Side-chain replacements in a minibinder against a bacterial UPF0033 domain-containing protein

Target, a UPF0033 domain-containing protein: MREGTRDPLRPECLFAAGDVASSAPSPVRTEARAPVDESYDAGDLGCGELVLELRARLAELAPREVLLVTARDPAAPVDLPAWCGLTGHTLVAARPPEYWIRKKEPSL

Starting binder: EKSLLDELEELLKKAKNADPDEVSDIKKEVKNVAKDHDDSDLQELVDDMAGGDDDDDGGMSQEQLLAFVSLTYKFAKARAR

Modelled complex:
Amino acid sequence: MREGTRDPLRPECLFAAGDVASSAPSPVRTEARAPVDESYDAGDLGCGELVLELRARLAELAPREVLLVTARDPAAPVDLPAWCGLTGHTLVAARPPEYWIRKKEPSL
Amino acid sequence: EKSLLDELEELLKKAKNADPDEVSDIKKEVKNVAKDHDDSDLQELVDDMAGGDDDDDGGMSQEQLLAFVSLTYKFAKARAR
């Protein structure tokens, strides 16, 4: 399979970050290899309503468990990473329309 | 007679133009607006995004403030008909 095919389905979005030479031995891709503990298809639900659903679903997960969200709102590529940063959840991977969100650790 | 949406829209404009030293004040204004409205979902979402009052130690950046106010506004807009 050649790289120059210009097929957007090739895994260019899987490792565009280029995080080499880190102490993490295998996660040259921090993408969709993480286990998924729960899946939620939001369809084209707007991000205002979407974050309420994410809150409810993440509340049912244990810390470090991963929610796979499918979100087709055009704002999701901006809003979901922002929401994760604000709440402290981890956006483990994003390949629109799919987003892997890991529930944060509780504060001590 | 300001509605929740009107108040949040004003705060969004402030957030877009906020200096770093205004971030904490605008964040507090958003939290106060949420407390003044009897909508537990709004209050919980705002608490999730803004954290406790201890955020001054780690600080919310201007970019995070903008995202915070924007998402709060989008939620309020979705709840309004």
């Amino acid at each position: 399979m050649r790289e120059g095919t210009r097929d957007p389905l090739r895994p260019e979005c899987l490792f565009a970050a280029g995080d080499v030479a880190s102490s993490a031995p295998s996660p040259v891709r921090t993408e969709a290899r993480a286990p998924v503990d729960e899946s939620y298809d939001a369809g084209d639900l707007g991000c205002g309503e979407l974050v309420l659903e994410l809150r409810a679903r993440l509340a049912e997960l244990a810390p470090r468990e991963v929610l796979l969200v499918t979100a087709r709102d055009p704002a999701a590529p901006v809003d979901l990473p922002a929401w994760c940063g604000l709440t402290g959840h981890t956006l483990v991977a994003a390949r629109p329309p799919e987003y892997w969100i890991r529930k944060k650790e509780p504060s001590l | 007679e300001k509605s929740l949406l009107d108040e949040l829209e004003e705060l969004l404009k402030k957030a877009k133009n906020a200096d770093p030293d205004e971030v904490s004040d605008i964040k507090k204004e958003v939290k106060n607006v949420a407390k003044d409205h009897d909508d537990s979902d709004l209050q919980e979402l705002v608490d999730d995004m803004a954290g406790g009052d201890d955020d001054d130690d780690g600080g919310m950046s201007q970019e995070q403030l903008l995202a915070f106010v924007s998402l709060t506004y989008k939620f309020a807009k979705a709840r309004a008909r």

All structures and effects on binding described here were predicted computationally, not measured.

(1) D48->A/A67->S was introduced into the starting binder, which served as the first reference. Binder D48, in helix 3, had packed against target R55 and formed a salt bridge with it, while A67, in helix 4, had grazed target A82 and L86. In simulations of the complex, the variant was predicted to bind less favorably than the reference. A48 still lay against R55 and S67 rested on L86, but the salt bridge was gone, as was the packing of binder E44 on R55. Loss of the charge pair was a plausible cause, although the replacements were not separated.

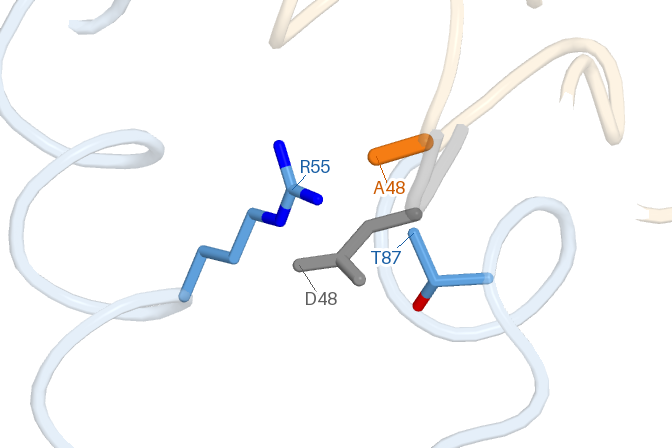
D48->A beside target R55 and T87, with the old side chain in gray, the new one in orange and target residues in blue. In every panel, a dashed line is a polar contact in that particular model; the description keeps to bonds found in a majority of the models.

(2) F68->M replaced a helix 4 aromatic residue that had packed on target L86. The variant was expected to bind about as well as the reference. M68 also packed on L86, although binder L45 lost its hold on target L52 and R55. A flexible nonpolar chain apparently covered this leucine adequately. F68 was retained.

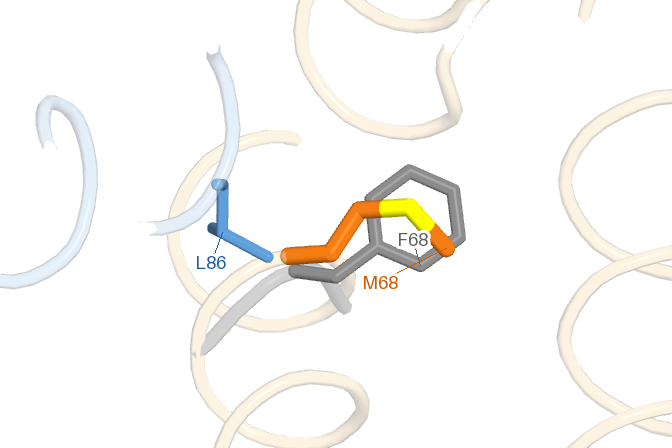
F68->M beside target L86.

(3) E44->G/D54->A removed two acidic side chains. Binder E44, in helix 3, had packed on target R55 and formed a salt bridge with it, whereas loop residue D54 had no lasting target contact. Together, the replacements improved predicted binding. G44 only brushed R55, and A54 remained out of contact, so the contacts did not explain the gain and neither replacement could be credited alone. Both were carried forward in the new reference.

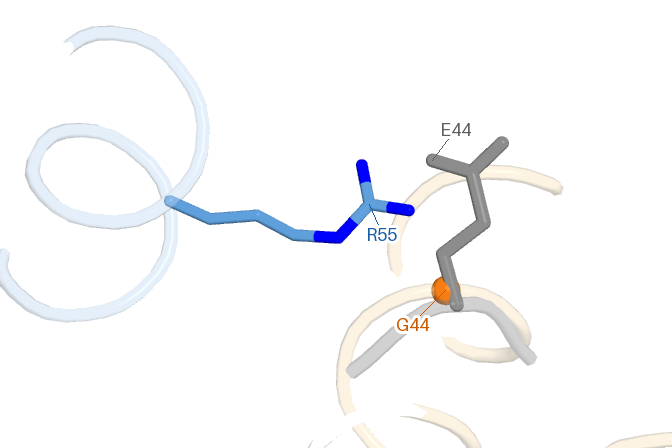
E44->G beside target R55.

(4) L45->E/M49->Y altered two nonpolar residues of helix 3. L45 had packed on target V51, L52 and R55, and M49 on target W83 and L86. Compared with the reference, the pair produced much looser predicted binding. E45 formed a salt bridge with R55, both new residues hydrogen-bonded to W83, and Y49 packed on W83, L86 and target T87. However, position 45 no longer covered V51 and L52, and binder D48 lost both its packing and its salt bridge with R55. The new polar bonds probably did not repay the cost of placing a charge on a hydrophobic patch and disrupting an existing ion pair.

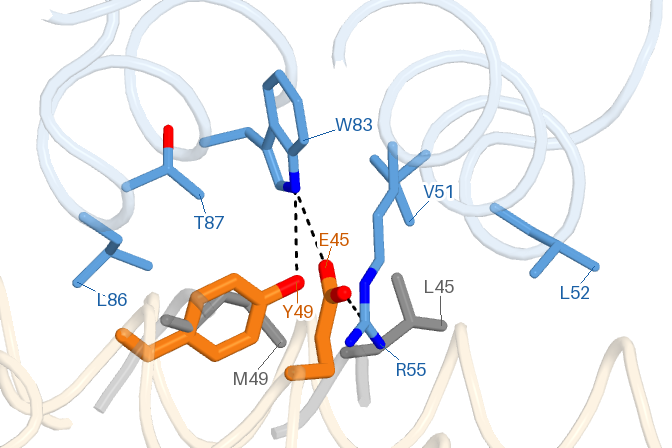
L45->E/M49->Y among target V51, L52, R55, W83, L86 and T87.

(5) D48->E lengthened the acidic side chain that had packed and paired with target R55. Computed binding stayed about level. E48 kept the salt bridge, formed another with target K104, packed on target T87 and hydrogen-bonded to target H89. Preserving the negative charge seemed sufficient, and the extra polar contacts may have been offset by the cost of ordering a longer chain. The reference kept D48.

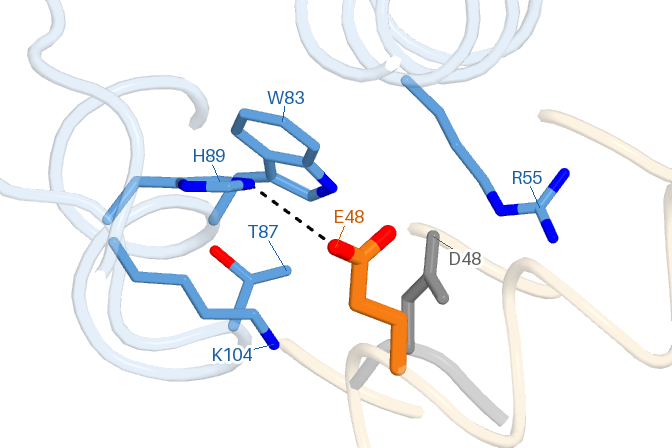
D48->E with target R55, W83, T87, H89 and K104.

(6) F68->M/K74->V changed two helix 4 residues, of which F68 had packed on target L86 and K74 had formed a salt bridge with target D79. In the modelled complex, the variant was predicted to bind far less favorably than the reference. M68 and V74 made only marginal contact with those partners. Elsewhere in the helix, L71 gained target A82, F75 moved from target L52 to C47 and V51, and A78 left target E49. Because F68->M alone had been neutral in the starting binder, the likelier cause was K74->V, which left a short, uncharged side chain facing the aspartate.

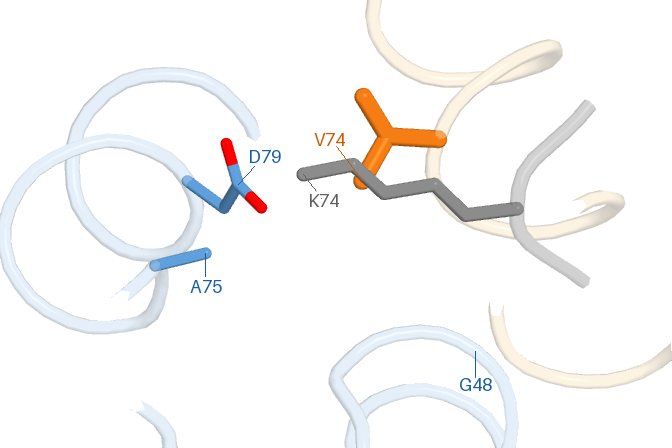
K74->V with target G48, A75 and D79.

(7) G44->I placed a branched hydrophobic side chain where glycine had just brushed target R55. This variant was predicted to bind less tightly than the reference. I44 packed on R55, but binder L45 lost its own contact with that arginine, and L71, F75 and A78 shifted as in variant 6. Added bulk at position 44 may have competed with L45 and disturbed the seating of the binder.

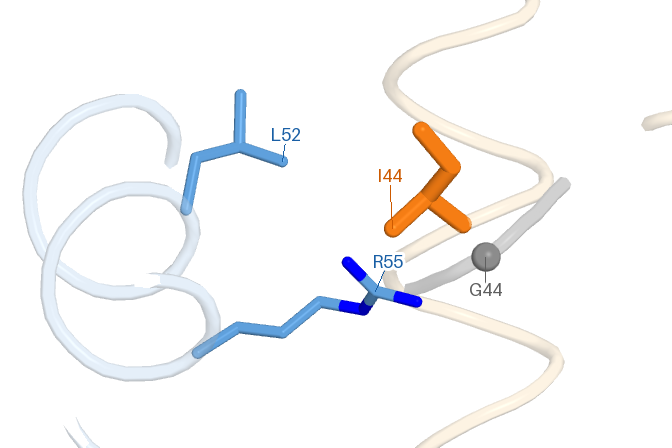
G44->I beside target L52 and R55.

(8) Q64->L/A67->G modified two lightly engaged helix 4 residues, Q64 near target G85 and L86, and A67 near target A82 and L86. The pair had no appreciable effect on predicted binding. L64 packed on G85 and L86, G67 grazed L86, and binder L71 gained contact with target C47. Either these peripheral positions contributed little, or better packing by leucine was cancelled by glycine, which tends to destabilize helices. Neither replacement was kept.

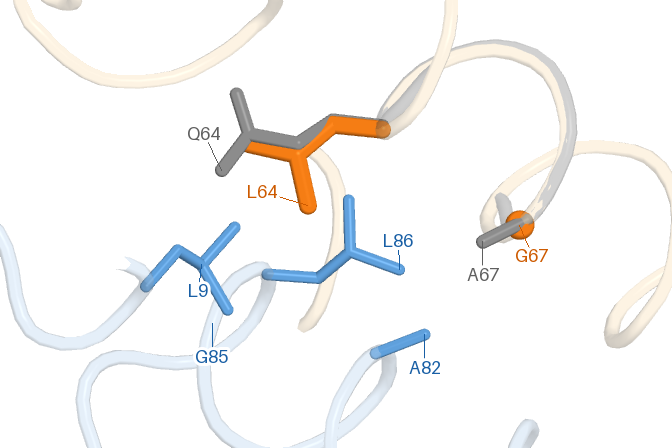
Q64->L/A67->G with target L9, A82, G85 and L86, the old binder overlaid on the new pose.

(9) D41->E/Q64->N lengthened one side chain and shortened another. Binder D41, in helix 3, had packed on target L52, and Q64 had lightly touched target G85 and L86. Relative to the reference, the combination gave looser modelled binding. E41 made only slight contact with L52, N64 packed on L86, and binder A78 gained target G48. Poorer packing on L52 or the low helix propensity of asparagine could have been responsible.

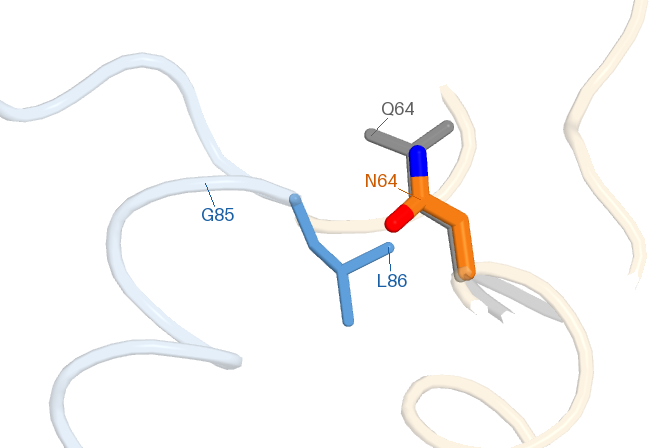
Q64->N beside target G85 and L86.

(10) D41->E/L45->G affected both helix 3 residues that had packed on target L52, with L45 also covering target V51 and R55. Predicted binding dropped. E41 merely skimmed L52 and R55, and G45 skimmed only R55. Helix 4 gained contacts, L71 with target A82, F75 with V51 and A78 with target G48, but these apparently did not compensate. Removing the leucine probably left the hydrophobic patch poorly covered, although D41->E, shared with variant 9, may also have contributed.

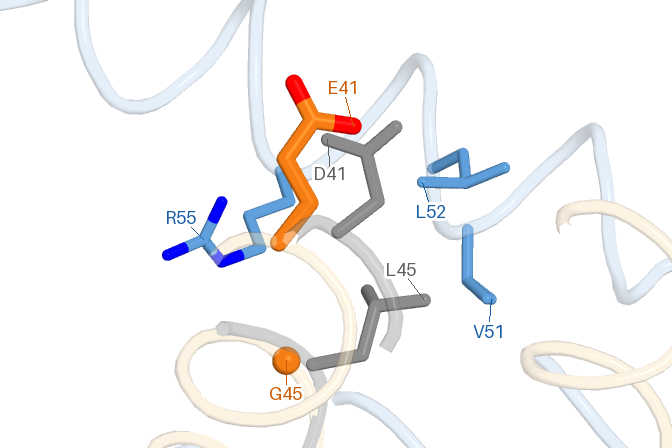
D41->E/L45->G with target V51, L52 and R55.

(11) G44->R put a long, basic side chain at the position that had lain in slight contact with target R55. In the simulated complex, the variant's predicted binding was less favorable than that of the reference. R44 packed on R55, bringing like charges together, and helix 4 rearranged as in variants 6 and 7. Repulsion probably played a part, but since uncharged isoleucine had also been unfavorable, bulk was the explanation common to both.

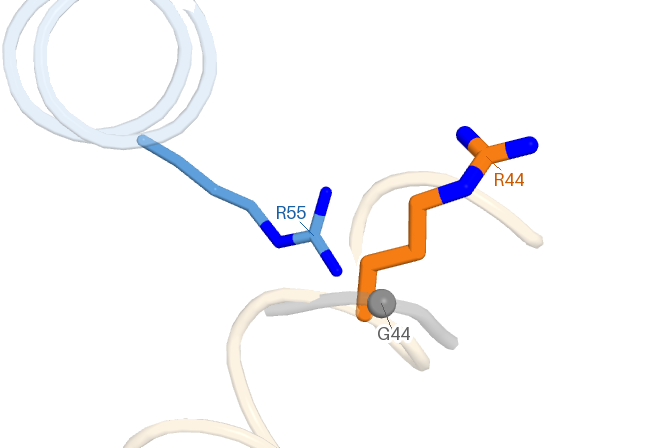
G44->R beside target R55.

(12) M60->E replaced a binder loop methionine that had grazed target L86. The variant was expected to bind less tightly than the reference. E60 made no persistent target contact. Binder A67 settled on L86, L71 gained target A82 and F75 gained target C47, while L45, F75 and A78 lost their packing on target R55, L52 and E49, respectively. Despite its light contact, the methionine may have helped enclose the nonpolar surface around L86, a role poorly suited to a carboxylate.

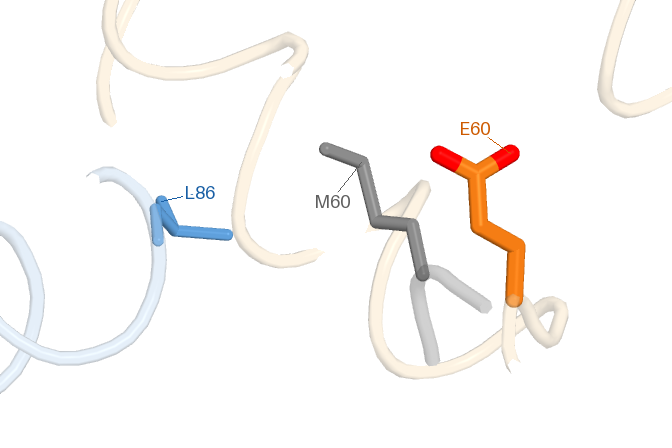
M60->E near target L86.

(13) A67->Q enlarged a helix 4 residue that had sat at the margin of target A82 and L86. The replacement impaired computed binding. Q67 touched the same residues no more firmly. Binder L71 gained A82, and K74 and F75 gained target C47, but F75 lost target G48 and L52, and A78 lost target E49. The longer polar chain may have nudged the helix out of place while adding no useful packing of its own.

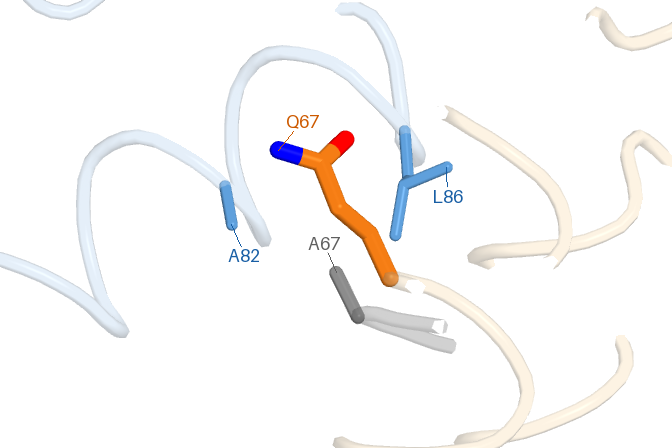
A67->Q beside target A82 and L86.

(14) L45->S/F68->M replaced the leucine that had packed on target V51, L52 and R55 and the phenylalanine that had packed on target L86. The pair produced looser predicted binding than the reference. M68 maintained the L86 contact, whereas S45 retained only a glancing contact with R55. Given the neutral result of variant 2, the serine was the probable cause. Like glutamate and glycine before it, it lacked the nonpolar bulk to cover V51 and L52.

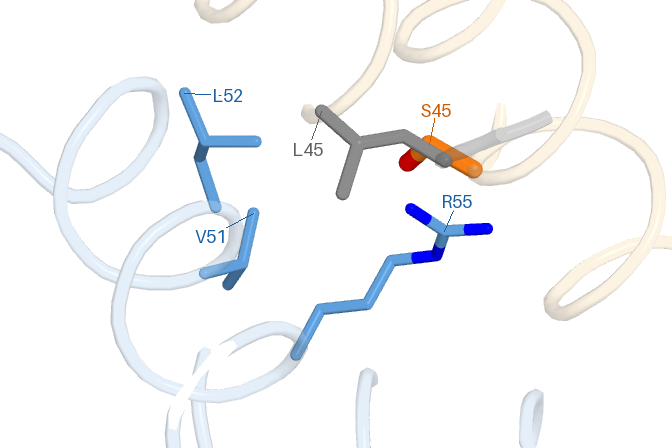
L45->S with target V51, L52 and R55.

(15) Q64->R introduced a positive charge where glutamine had lightly touched target G85 and L86. Modelled binding remained essentially level. R64 packed on both residues, while binder D48 lost its packing on target R55 but kept the salt bridge. As in variant 8, closer contact at position 64 brought no net benefit, suggesting a tolerant site at the interface edge. Q64 was retained.

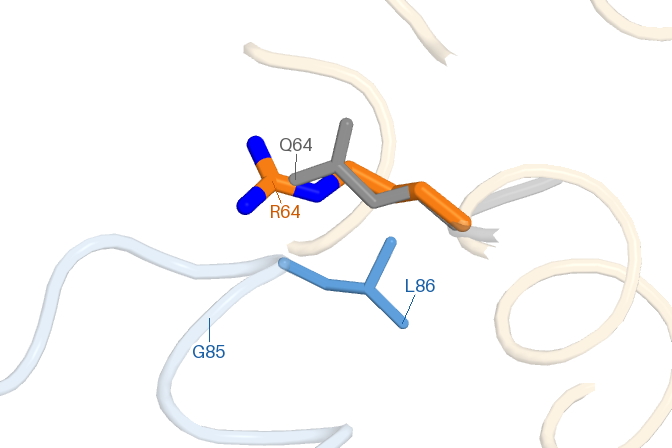
Q64->R beside target G85 and L86.

(16) E1->S replaced the binder's N-terminal glutamate, which had no lasting contact with the target. In simulations of the complex, the variant was predicted to bind far more favorably than the reference. S1 likewise stayed clear of the target, so the contacts offered no explanation. An indirect effect on overall charge or on the start of the first helix was conceivable but unproven. This variant became the reference.

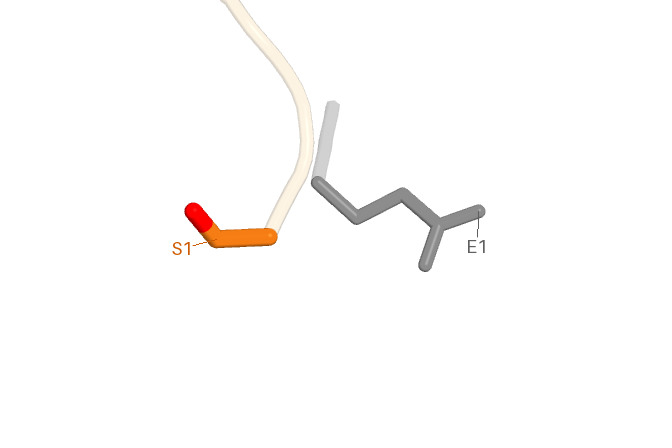
E1->S, with no target residue close enough to be drawn.

(17) S40->K/D55->E changed a helix 3 residue and a loop residue of the binder, neither in sustained contact with the target. The variant was expected to bind about as well as the reference. Both new side chains remained away from the target, and binder Q64 gained packing on target L86. These positions probably faced solvent, where either charge was easily accommodated. The pair was not adopted.

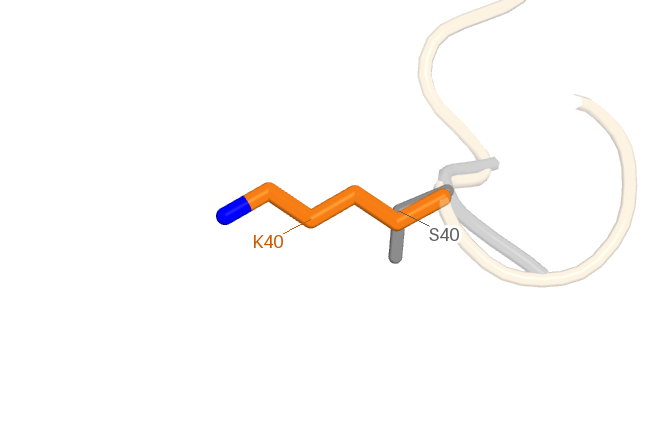
S40->K, with no target residue close enough to be drawn.

(18) D48->Y substituted an aromatic ring for the aspartate that had packed and paired with target R55. The replacement impaired predicted binding. Y48 packed on target R55, W83 and T87 and hydrogen-bonded to target H89, and the backbone of binder G44 hydrogen-bonded to R55. However, the salt bridge disappeared, and binder L45 lost its packing on target L52 and R55. Together with variants 1 and 5, this suggested that negative charge mattered more than contact area at position 48.

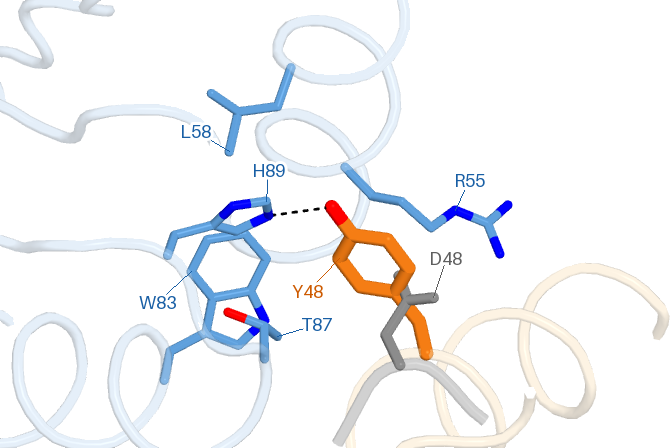
D48->Y with target R55, L58, W83, T87 and H89.

The best design was variant 16, which carried E1->S/E44->G/D54->A and was predicted to bind far better than the starting binder, with a confidently modelled interface.

Final binder: SKSLLDELEELLKKAKNADPDEVSDIKKEVKNVAKDHDDSDLQGLVDDMAGGDADDDGGMSQEQLLAFVSLTYKFAKARAR

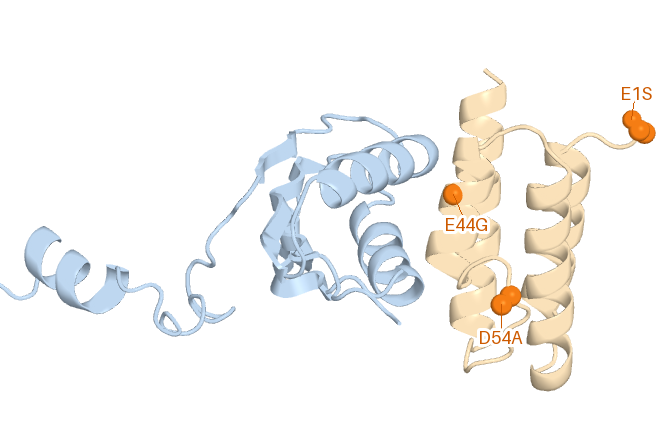
The final complex, with the target in pale blue, the binder in pale orange and side chains that differ from the start as orange spheres.

Overall, the predictions favored nonpolar packing on the target's helices, supported by complementary charges. Binder helices 3 and 4 carried the interface. The clearest preferences were for a hydrophobic residue such as leucine at position 45 over target V51 and L52, an acid at 48 for target R55, and lysine at 74 for target D79, although positions 45 and 74 were changed only in pairs. Position 68 accepted phenylalanine or methionine against target L86, and methionine was preferred to glutamate at 60.

The final model also placed binder D41 on target L52, M49 on W83 and L86, L71 on D79 and W83, F75 on G48 and L52, and A78 on E49, with binder R81 forming a salt bridge to target E49. None of these binder residues was varied alone.

The predictions disfavored bulky side chains at binder position 44, glutamine at 67, small or polar residues at 45, and removal of the charge at 48 or 74. Additional contacts did not in themselves improve predicted binding. Both gains came from variants that exchanged acidic residues for small neutral ones without adding contacts at those sites, so the predictions also favored examining positions outside the interface.